# A nanobody on the helical face of a STAS domain

Let's begin with the surface our nanobody covers: a patch of helices and adjoining loops, where leucines and isoleucines lie among serines and lysines. It belongs to a STAS domain-containing protein from Ignavibacteriota.

Here is the target: MPEIKKSYKESDSIKSVVLEINEDNLGLNQFTLLNDAVKEEISGGIKSVHLDLSGLNTINSSGLGILISCLKSAKNSNAELKLLNCNEKILSILKLTKLDKVFDL

And here is the starting nanobody: QVQLQESGGGLVQAGGSLRLSCAASGSISRIDLMGWYRQAPGKQREFVAISFIGGTLLAGSVKGRFTISRDNAKNTVYLQMNSLEPEDTAVYYCNVMPQEDLYWGQGTQVTVSA

The predicted pose of the binder on its target:
Amino acid sequence: MPEIKKSYKESDSIKSVVLEINEDNLGLNQFTLLNDAVKEEISGGIKSVHLDLSGLNTINSSGLGILISCLKSAKNSNAELKLLNCNEKILSILKLTKLDKVFDL
Amino acid sequence: QVQLQESGGGLVQAGGSLRLSCAASGSISRIDLMGWYRQAPGKQREFVAISFIGGTLLAGSVKGRFTISRDNAKNTVYLQMNSLEPEDTAVYYCNVMPQEDLYWGQGTQVTVSA
């Protein structure tokens, strides 16, 4: 039973999904679950995956690793991955790690 | 709290190889994320390679030529740089993120002559 809330869109023949992310999705015990959900969406024809981070207060190194894994999966399948609604603390962490450029922020 | 020391830089001819090391010391818990970055003269610091719990990620410009690895017993991350090109000339920086805190090294110069 998925804990990830999803919203689908199609525009100009491009299928996309928004996945609403909370802190439970970014724990070490959940390391593969988000990435597997991303891979499943892409295998189903999604070409743009948006991770909505509005439910996060902060992010640690384990969470960053999960997001990087999702990006790598999307790139390997010629799909786009974007981060939405990063708060100021998360954006600061991404900028300090230079991952803001990796995620095109 | 955490100090980083890069080593292994230097001058090398194009086509050569270098191995950079970055040793972390101090008050260290588990380090889940370790990375290599570089800054060429007149350019912004850019991502080169990241080692994380789920694997590694390499910048497109170095994929196939560089390899990142780590030795957790020594709290050390490595960057193996093969088939070096003059465009790889830069100061190389490591960073580590044990939990929420990010630490940077002071950098090591890599110079690739034609």

We number each chain sequentially, rather than by an antibody scheme. Every structure and binding outcome you will meet is computed, and none is measured. Each trial makes replacements in the current lead, our best design so far, which at first is the starting nanobody.

## P98G and E100D

We start in the binder's CDR3, where Pro98 grazes target Ser61 and Glu100 rests on target Asn60. Modelled with the target, the P98G, E100D variant is seemingly a weaker binder. It finds no reliable placement. Glycine may loosen the loop, or aspartate may be too short, but we cannot separate the two.

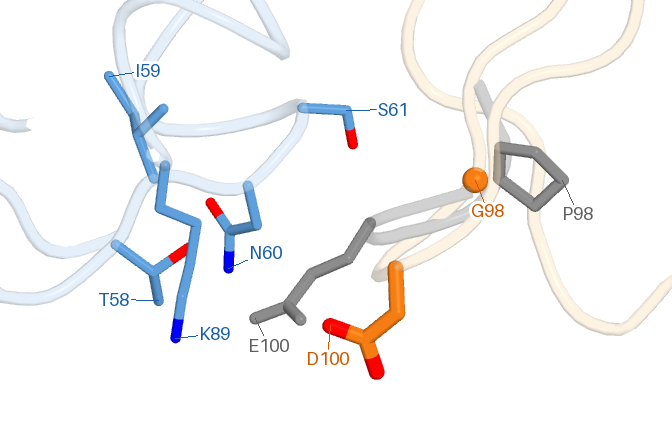
P98G and E100D near target Asn60 and Ser61, with old side chains gray, new ones orange and target residues blue. Throughout, dashed lines are the polar contacts of just the one model drawn; a bond that most other predictions lack is treated as absent in the text.

## L33D and L102F

Binder Leu33, in CDR1, touches target Leu64, while binder Leu102, in CDR3, meets target Leu96 and Thr97. With L33D and L102F, we likely have a far poorer binder than the current lead. The model cannot settle on a complex. A charge beside a leucine could be costly, as could the bulkier ring.

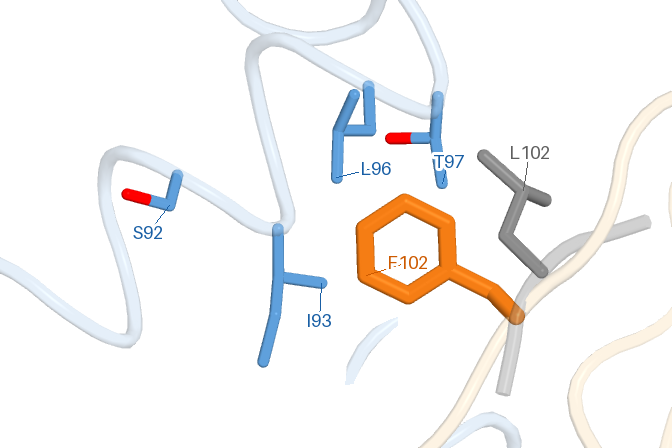
L102F beside target Ile93, Leu96 and Thr97.

## L57Y

In CDR2, binder Leu57 touches only target Ile68. Where does L57Y send predicted binding? Upward, and this becomes the current lead.

The tyrosine keeps Ile68 and reaches target Lys72, Lys75 and Val102, while the backbone of binder Pro98 gains a hydrogen bond to target Ser61. A broad ring with a polar tip plausibly suits this mixture of nonpolar side chains and long lysine stems.

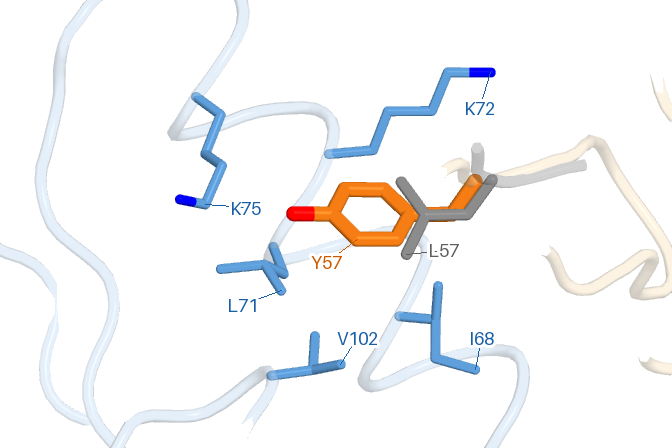
L57Y among target Ile68, Lys72, Lys75 and Val102.

## F52A

Nearby in CDR2, binder Phe52 lies across target Gly65, Ile68 and Ser69. The modelled F52A variant appears to bind more weakly. Alanine only brushes Gly65 and Ile68, and binder Tyr57 loses target Lys72. Because glycine has no side chain, it leaves a flat spot on the helix, which a ring probably covers much better than a methyl group.

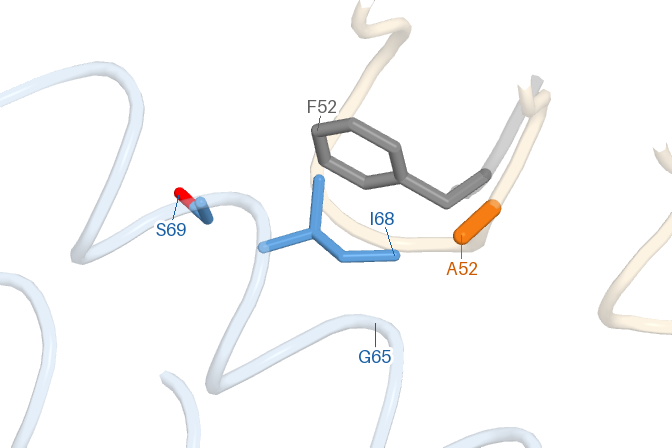
F52A opposite target Gly65, Ile68 and Ser69.

## L33S

In the current lead, binder Leu33 contacts target Ser61 and Leu64. Put in L33S, and we expect a far poorer binder.

Serine hydrogen-bonds to the backbone of Ser61, and binder Glu100 even gains a salt bridge to target Lys89. But the Leu64 contact goes, and binder Pro98 and Gln99 each lose a backbone hydrogen bond with Ser61. Apparently the new polar contacts cannot make up for those losses.

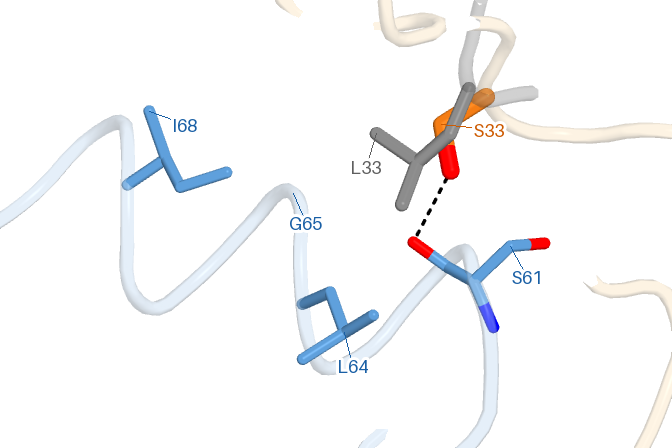
L33S near target Ser61 and Leu64.

## F52H

Now F52H changes the binder ring that covers target Gly65, Ile68 and Ser69. Predicted binding heads sharply downward, and no dependable arrangement emerges. Histidine is aromatic, but also smaller and more polar, so this patch may need a more hydrophobic face.

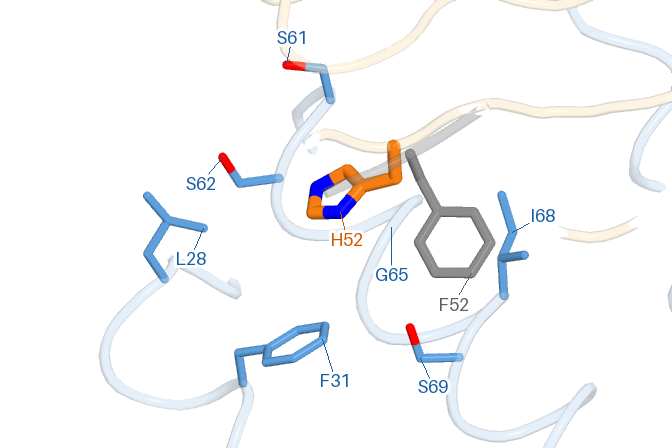
F52H with target Gly65, Ile68 and Ser69.

## F52Y and L102W

Here we replace binder Phe52, over target Gly65, Ile68 and Ser69, together with binder Leu102, against target Leu96 and Thr97. In the modelled complex, the F52Y, L102W variant looks like a weaker binder.

Tyrosine keeps the phenylalanine's partners. Tryptophan keeps Leu96 but trades Thr97 for target Ile93. That shift raises a suspicion about its bulk, though this trial alone cannot assign the blame.

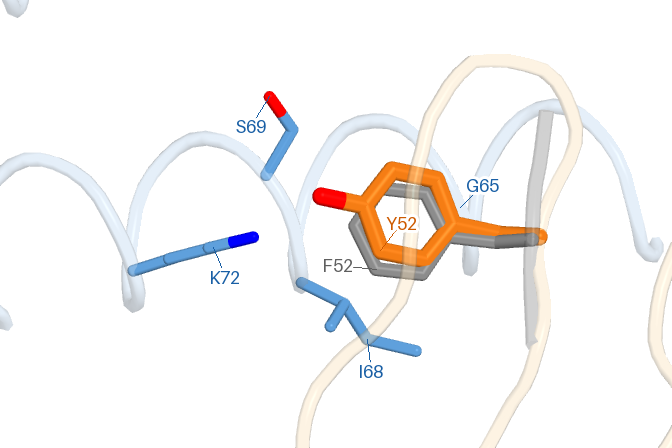
F52Y beside target Gly65, Ile68, Ser69 and Lys72.

## M97L

Binder Met97, in CDR3, touches target Asn60, Ser61 and Leu64, and its backbone hydrogen-bonds to Ser61. M97L likely gives a far poorer binder than the current lead.

Leucine merely rests against Ser61, and binder Gln99 loses its hydrogen bonds to that serine too. Both side chains are hydrophobic, so shape is the probable explanation: slender, flexible methionine may fit where a branched chain cannot.

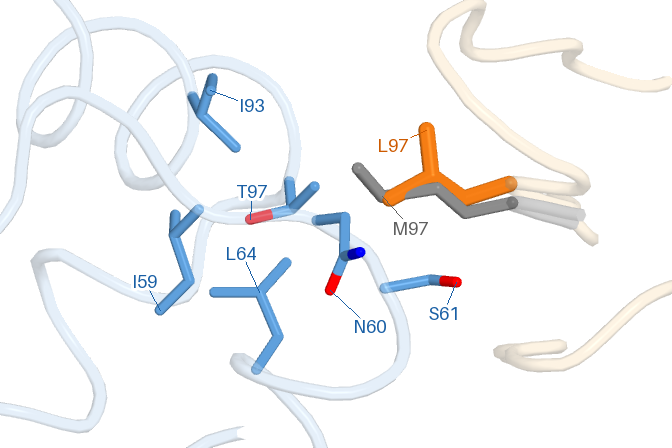
M97L near target Asn60, Ser61 and Leu64.

## L33D

Take L33D by itself, replacing the binder leucine that meets target Ser61 and Leu64. The computed direction for binding is steeply downward.

Aspartate keeps only Ser61, and binder Pro98 and Gln99 again lose hydrogen bonds to it. As with serine, giving up the nonpolar contact with Leu64 seems to unsettle CDR3. This replacement alone could account for the earlier result with L33D and L102F.

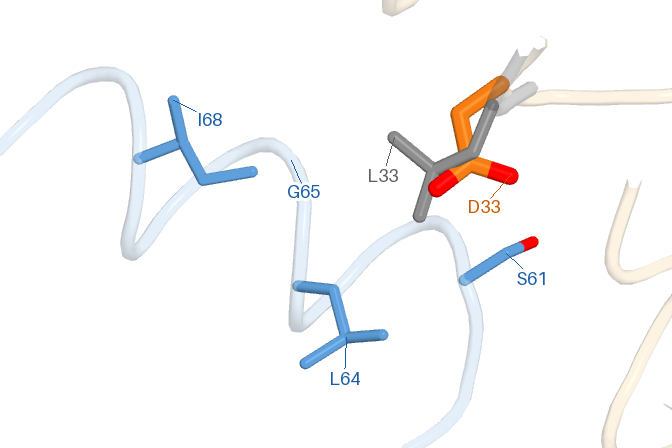
L33D near target Ser61 and Leu64.

## E100Q

E100Q removes the charge from binder Glu100, which rests on target Asn60. The modelled variant is seemingly no different as a binder, so the current lead stays. Glutamine keeps Asn60 and adds hydrogen bonds to target Thr58 and the backbone of Ile59. Perhaps these bonds merely replace bonds to water; the charge itself looks dispensable.

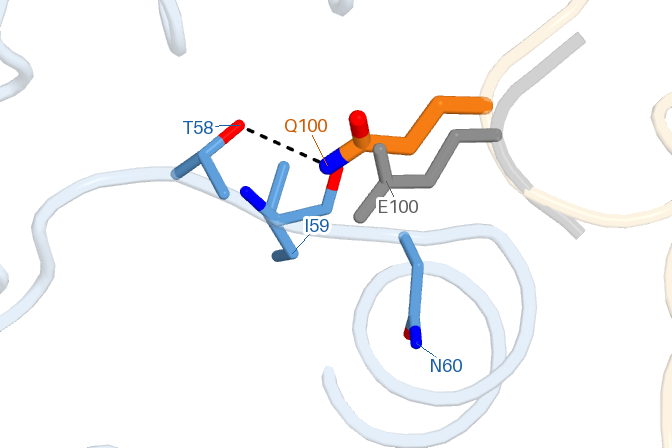
E100Q beside target Thr58, Ile59 and Asn60.

## L33G and Y57F

Binder Leu33 meets target Ser61 and Leu64, and binder Tyr57 spans target Ile68, Lys72, Lys75 and Val102. With L33G and Y57F, the prediction is a much poorer binder, with no trustworthy placement. Losing the leucine would be enough, judging by its other replacements, so we learn little about the tyrosine's hydroxyl.

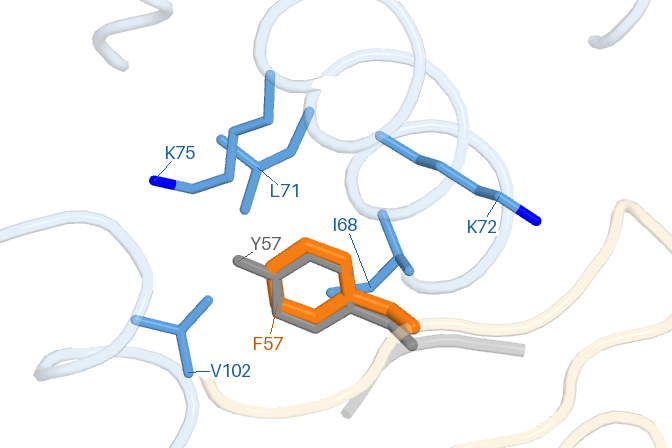
Y57F among target Ile68, Lys72, Lys75 and Val102.

## F52E

F52E puts an acid in place of the binder ring over target Gly65, Ile68 and Ser69. Expected binding moves far downward. The complex is too uncertain for us to read contacts, but a carboxylate is presumably a poor cover for an uncharged patch.

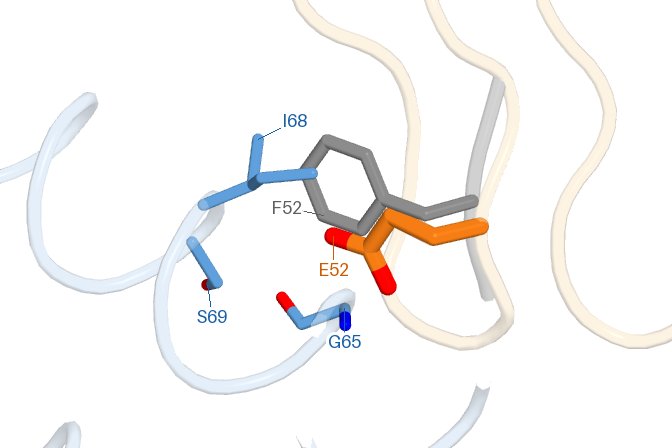
F52E opposite target Gly65, Ile68 and Ser69.

## F52Y

Now consider F52Y alone, adding a hydroxyl to that same binder ring over target Gly65, Ile68 and Ser69. Modelled with the target, this variant is seemingly a stronger binder, and it becomes the current lead.

The ring keeps the same partners, while binder Tyr57 loses target Lys75 and binder Met97 loses target Asn60, so the contacts don't explain the gain. We do learn that L102W was the likely liability when it accompanied this replacement.

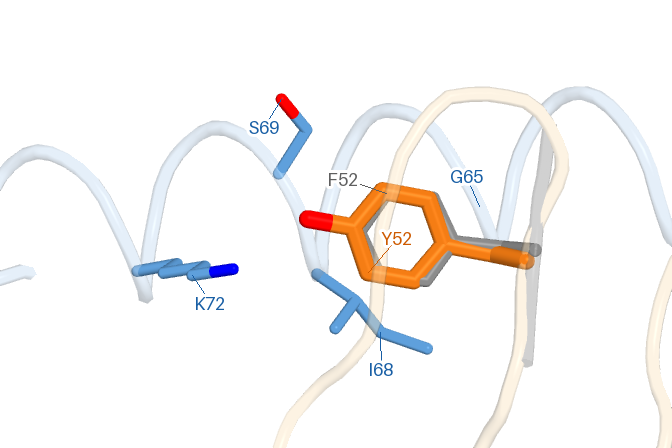
F52Y with target Gly65, Ile68, Ser69 and Lys72.

## I50F and Q99H

Binder Ile50, in CDR2, touches target Ile68, and binder Gln99 hydrogen-bonds through its backbone to target Ser61. Together, I50F and Q99H likely make a far poorer binder than the current lead.

Phenylalanine keeps Ile68 and reaches target Leu99, which the binder's framework Phe47 loses. Histidine keeps the bond to the backbone of Ser61 but drops the one to its side chain. Crowding near Leu99 is plausible, though either replacement could be responsible.

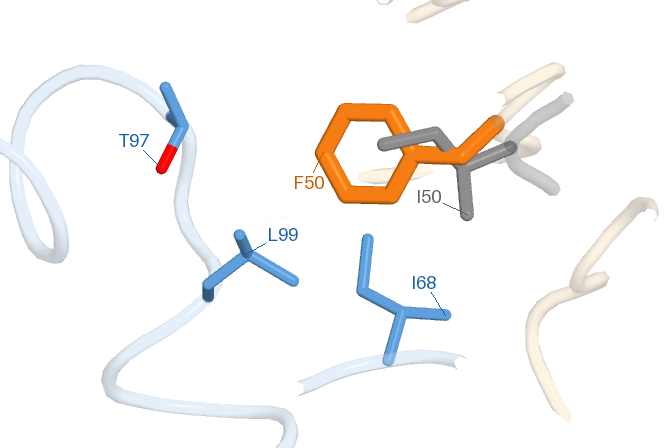
I50F near target Ile68, Thr97 and Leu99.

## Q99T

Q99T changes just binder Gln99, whose backbone bonds to target Ser61. Predicted binding stays about level, and we keep the current lead. Threonine preserves those hydrogen bonds, which suggests that the position of the main chain matters more here than a glutamine side chain does.

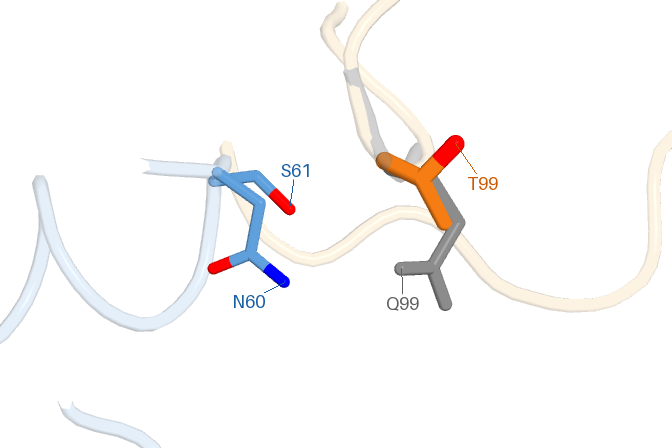
Q99T beside target Asn60 and Ser61.

## D32Y

In CDR1, binder Asp32 hydrogen-bonds to target Ser61 and Ser62. The D32Y variant comes out of the modelling as an apparently weaker binder. Tyrosine touches target Leu28 and Ser61, but both hydrogen bonds disappear. A compact acceptor probably serves these neighbouring serines better than a large ring.

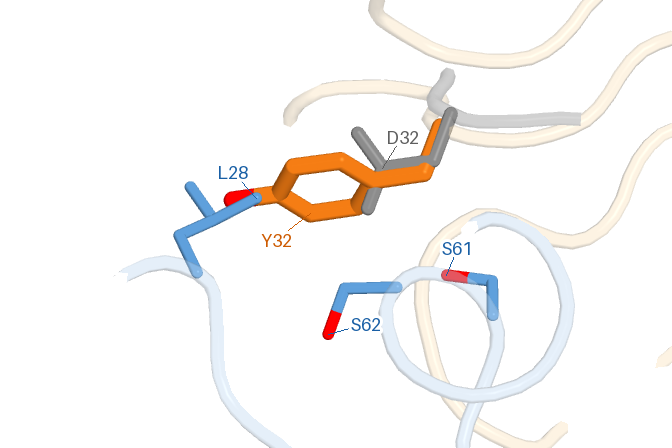
D32Y near target Leu28, Ser61 and Ser62.

## E100Y and L102V

Back in CDR3, binder Glu100 rests on target Asn60, and binder Leu102 on target Leu96 and Thr97. With E100Y and L102V, we likely have a better binder, and the pair joins the current lead.

Both new residues keep their predecessors' partners. Binder Met97 regains Asn60, and the binder's framework Trp104 gains a hydrogen bond to the backbone of target Leu96. The smaller valine may let the loop settle closer, or the tyrosine may cover Asn60 better; neither is tested alone.

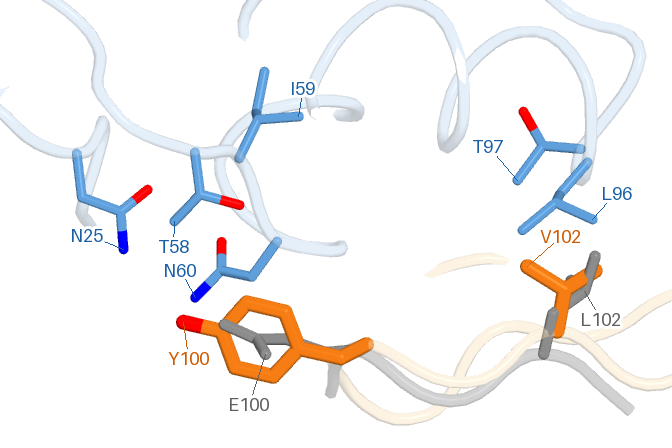
E100Y and L102V with target Asn60, Leu96 and Thr97.

## Y52V

Binder Tyr52 covers target Gly65, Ile68 and Ser69. With Y52V, the predicted direction for binding is downward. Valine reaches only Gly65, and binder Leu33 loses target Ser61. As with alanine, being nonpolar seems insufficient without the breadth of a ring.

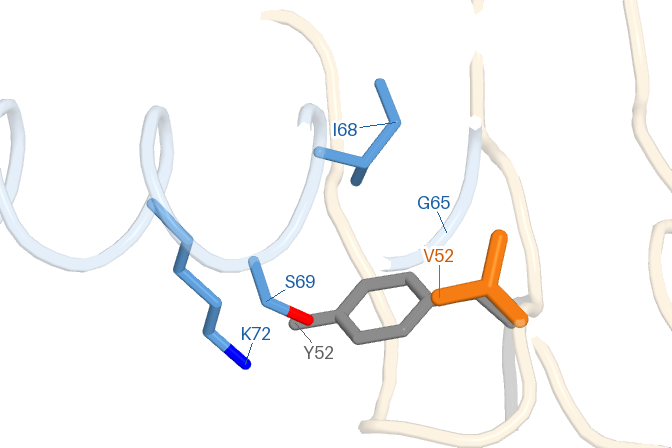
Y52V opposite target Gly65, Ile68 and Ser69.

## What this target wants

Our best design overall carries F52Y, L57Y, E100Y and L102V. It is predicted to bind far better than the starting nanobody, and its interface is modelled with confidence.

Here is its sequence: QVQLQESGGGLVQAGGSLRLSCAASGSISRIDLMGWYRQAPGKQREFVAISYIGGTYLAGSVKGRFTISRDNAKNTVYLQMNSLEPEDTAVYYCNVMPQYDVYWGQGTQVTVSA

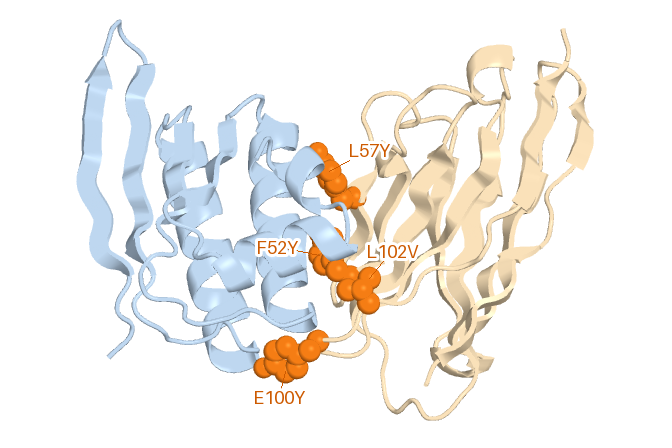
The whole final complex, with the target pale blue, the binder pale orange and the side chains that differ from the start as orange spheres.

So what do the predictions favor? Along the target helix bearing Gly65, Ile68 and Lys72, they favor broad rings from CDR2. Tyrosine does best at binder position 52, followed by phenylalanine, and it beats leucine at binder position 57.

Around target Ser61 and Leu64, they favor what the nanobody starts with: hydrogen-bonding Asp32, nonpolar Leu33 and flexible Met97, plus a CDR3 backbone placed to bond with that serine. Binder position 99 accepts glutamine or threonine, and position 100 needs no charge. Against target Leu96 and Thr97, they favor a modest aliphatic residue at binder position 102, with valine supported only alongside Tyr100.

In the binder, the predictions argue against small, charged or more polar side chains such as histidine at 52, polar ones at 33, leucine at 97, tyrosine at 32 and tryptophan at 102. Extra hydrogen bonds alone bring no assured gain, particularly when they cost the nonpolar contact with target Leu64.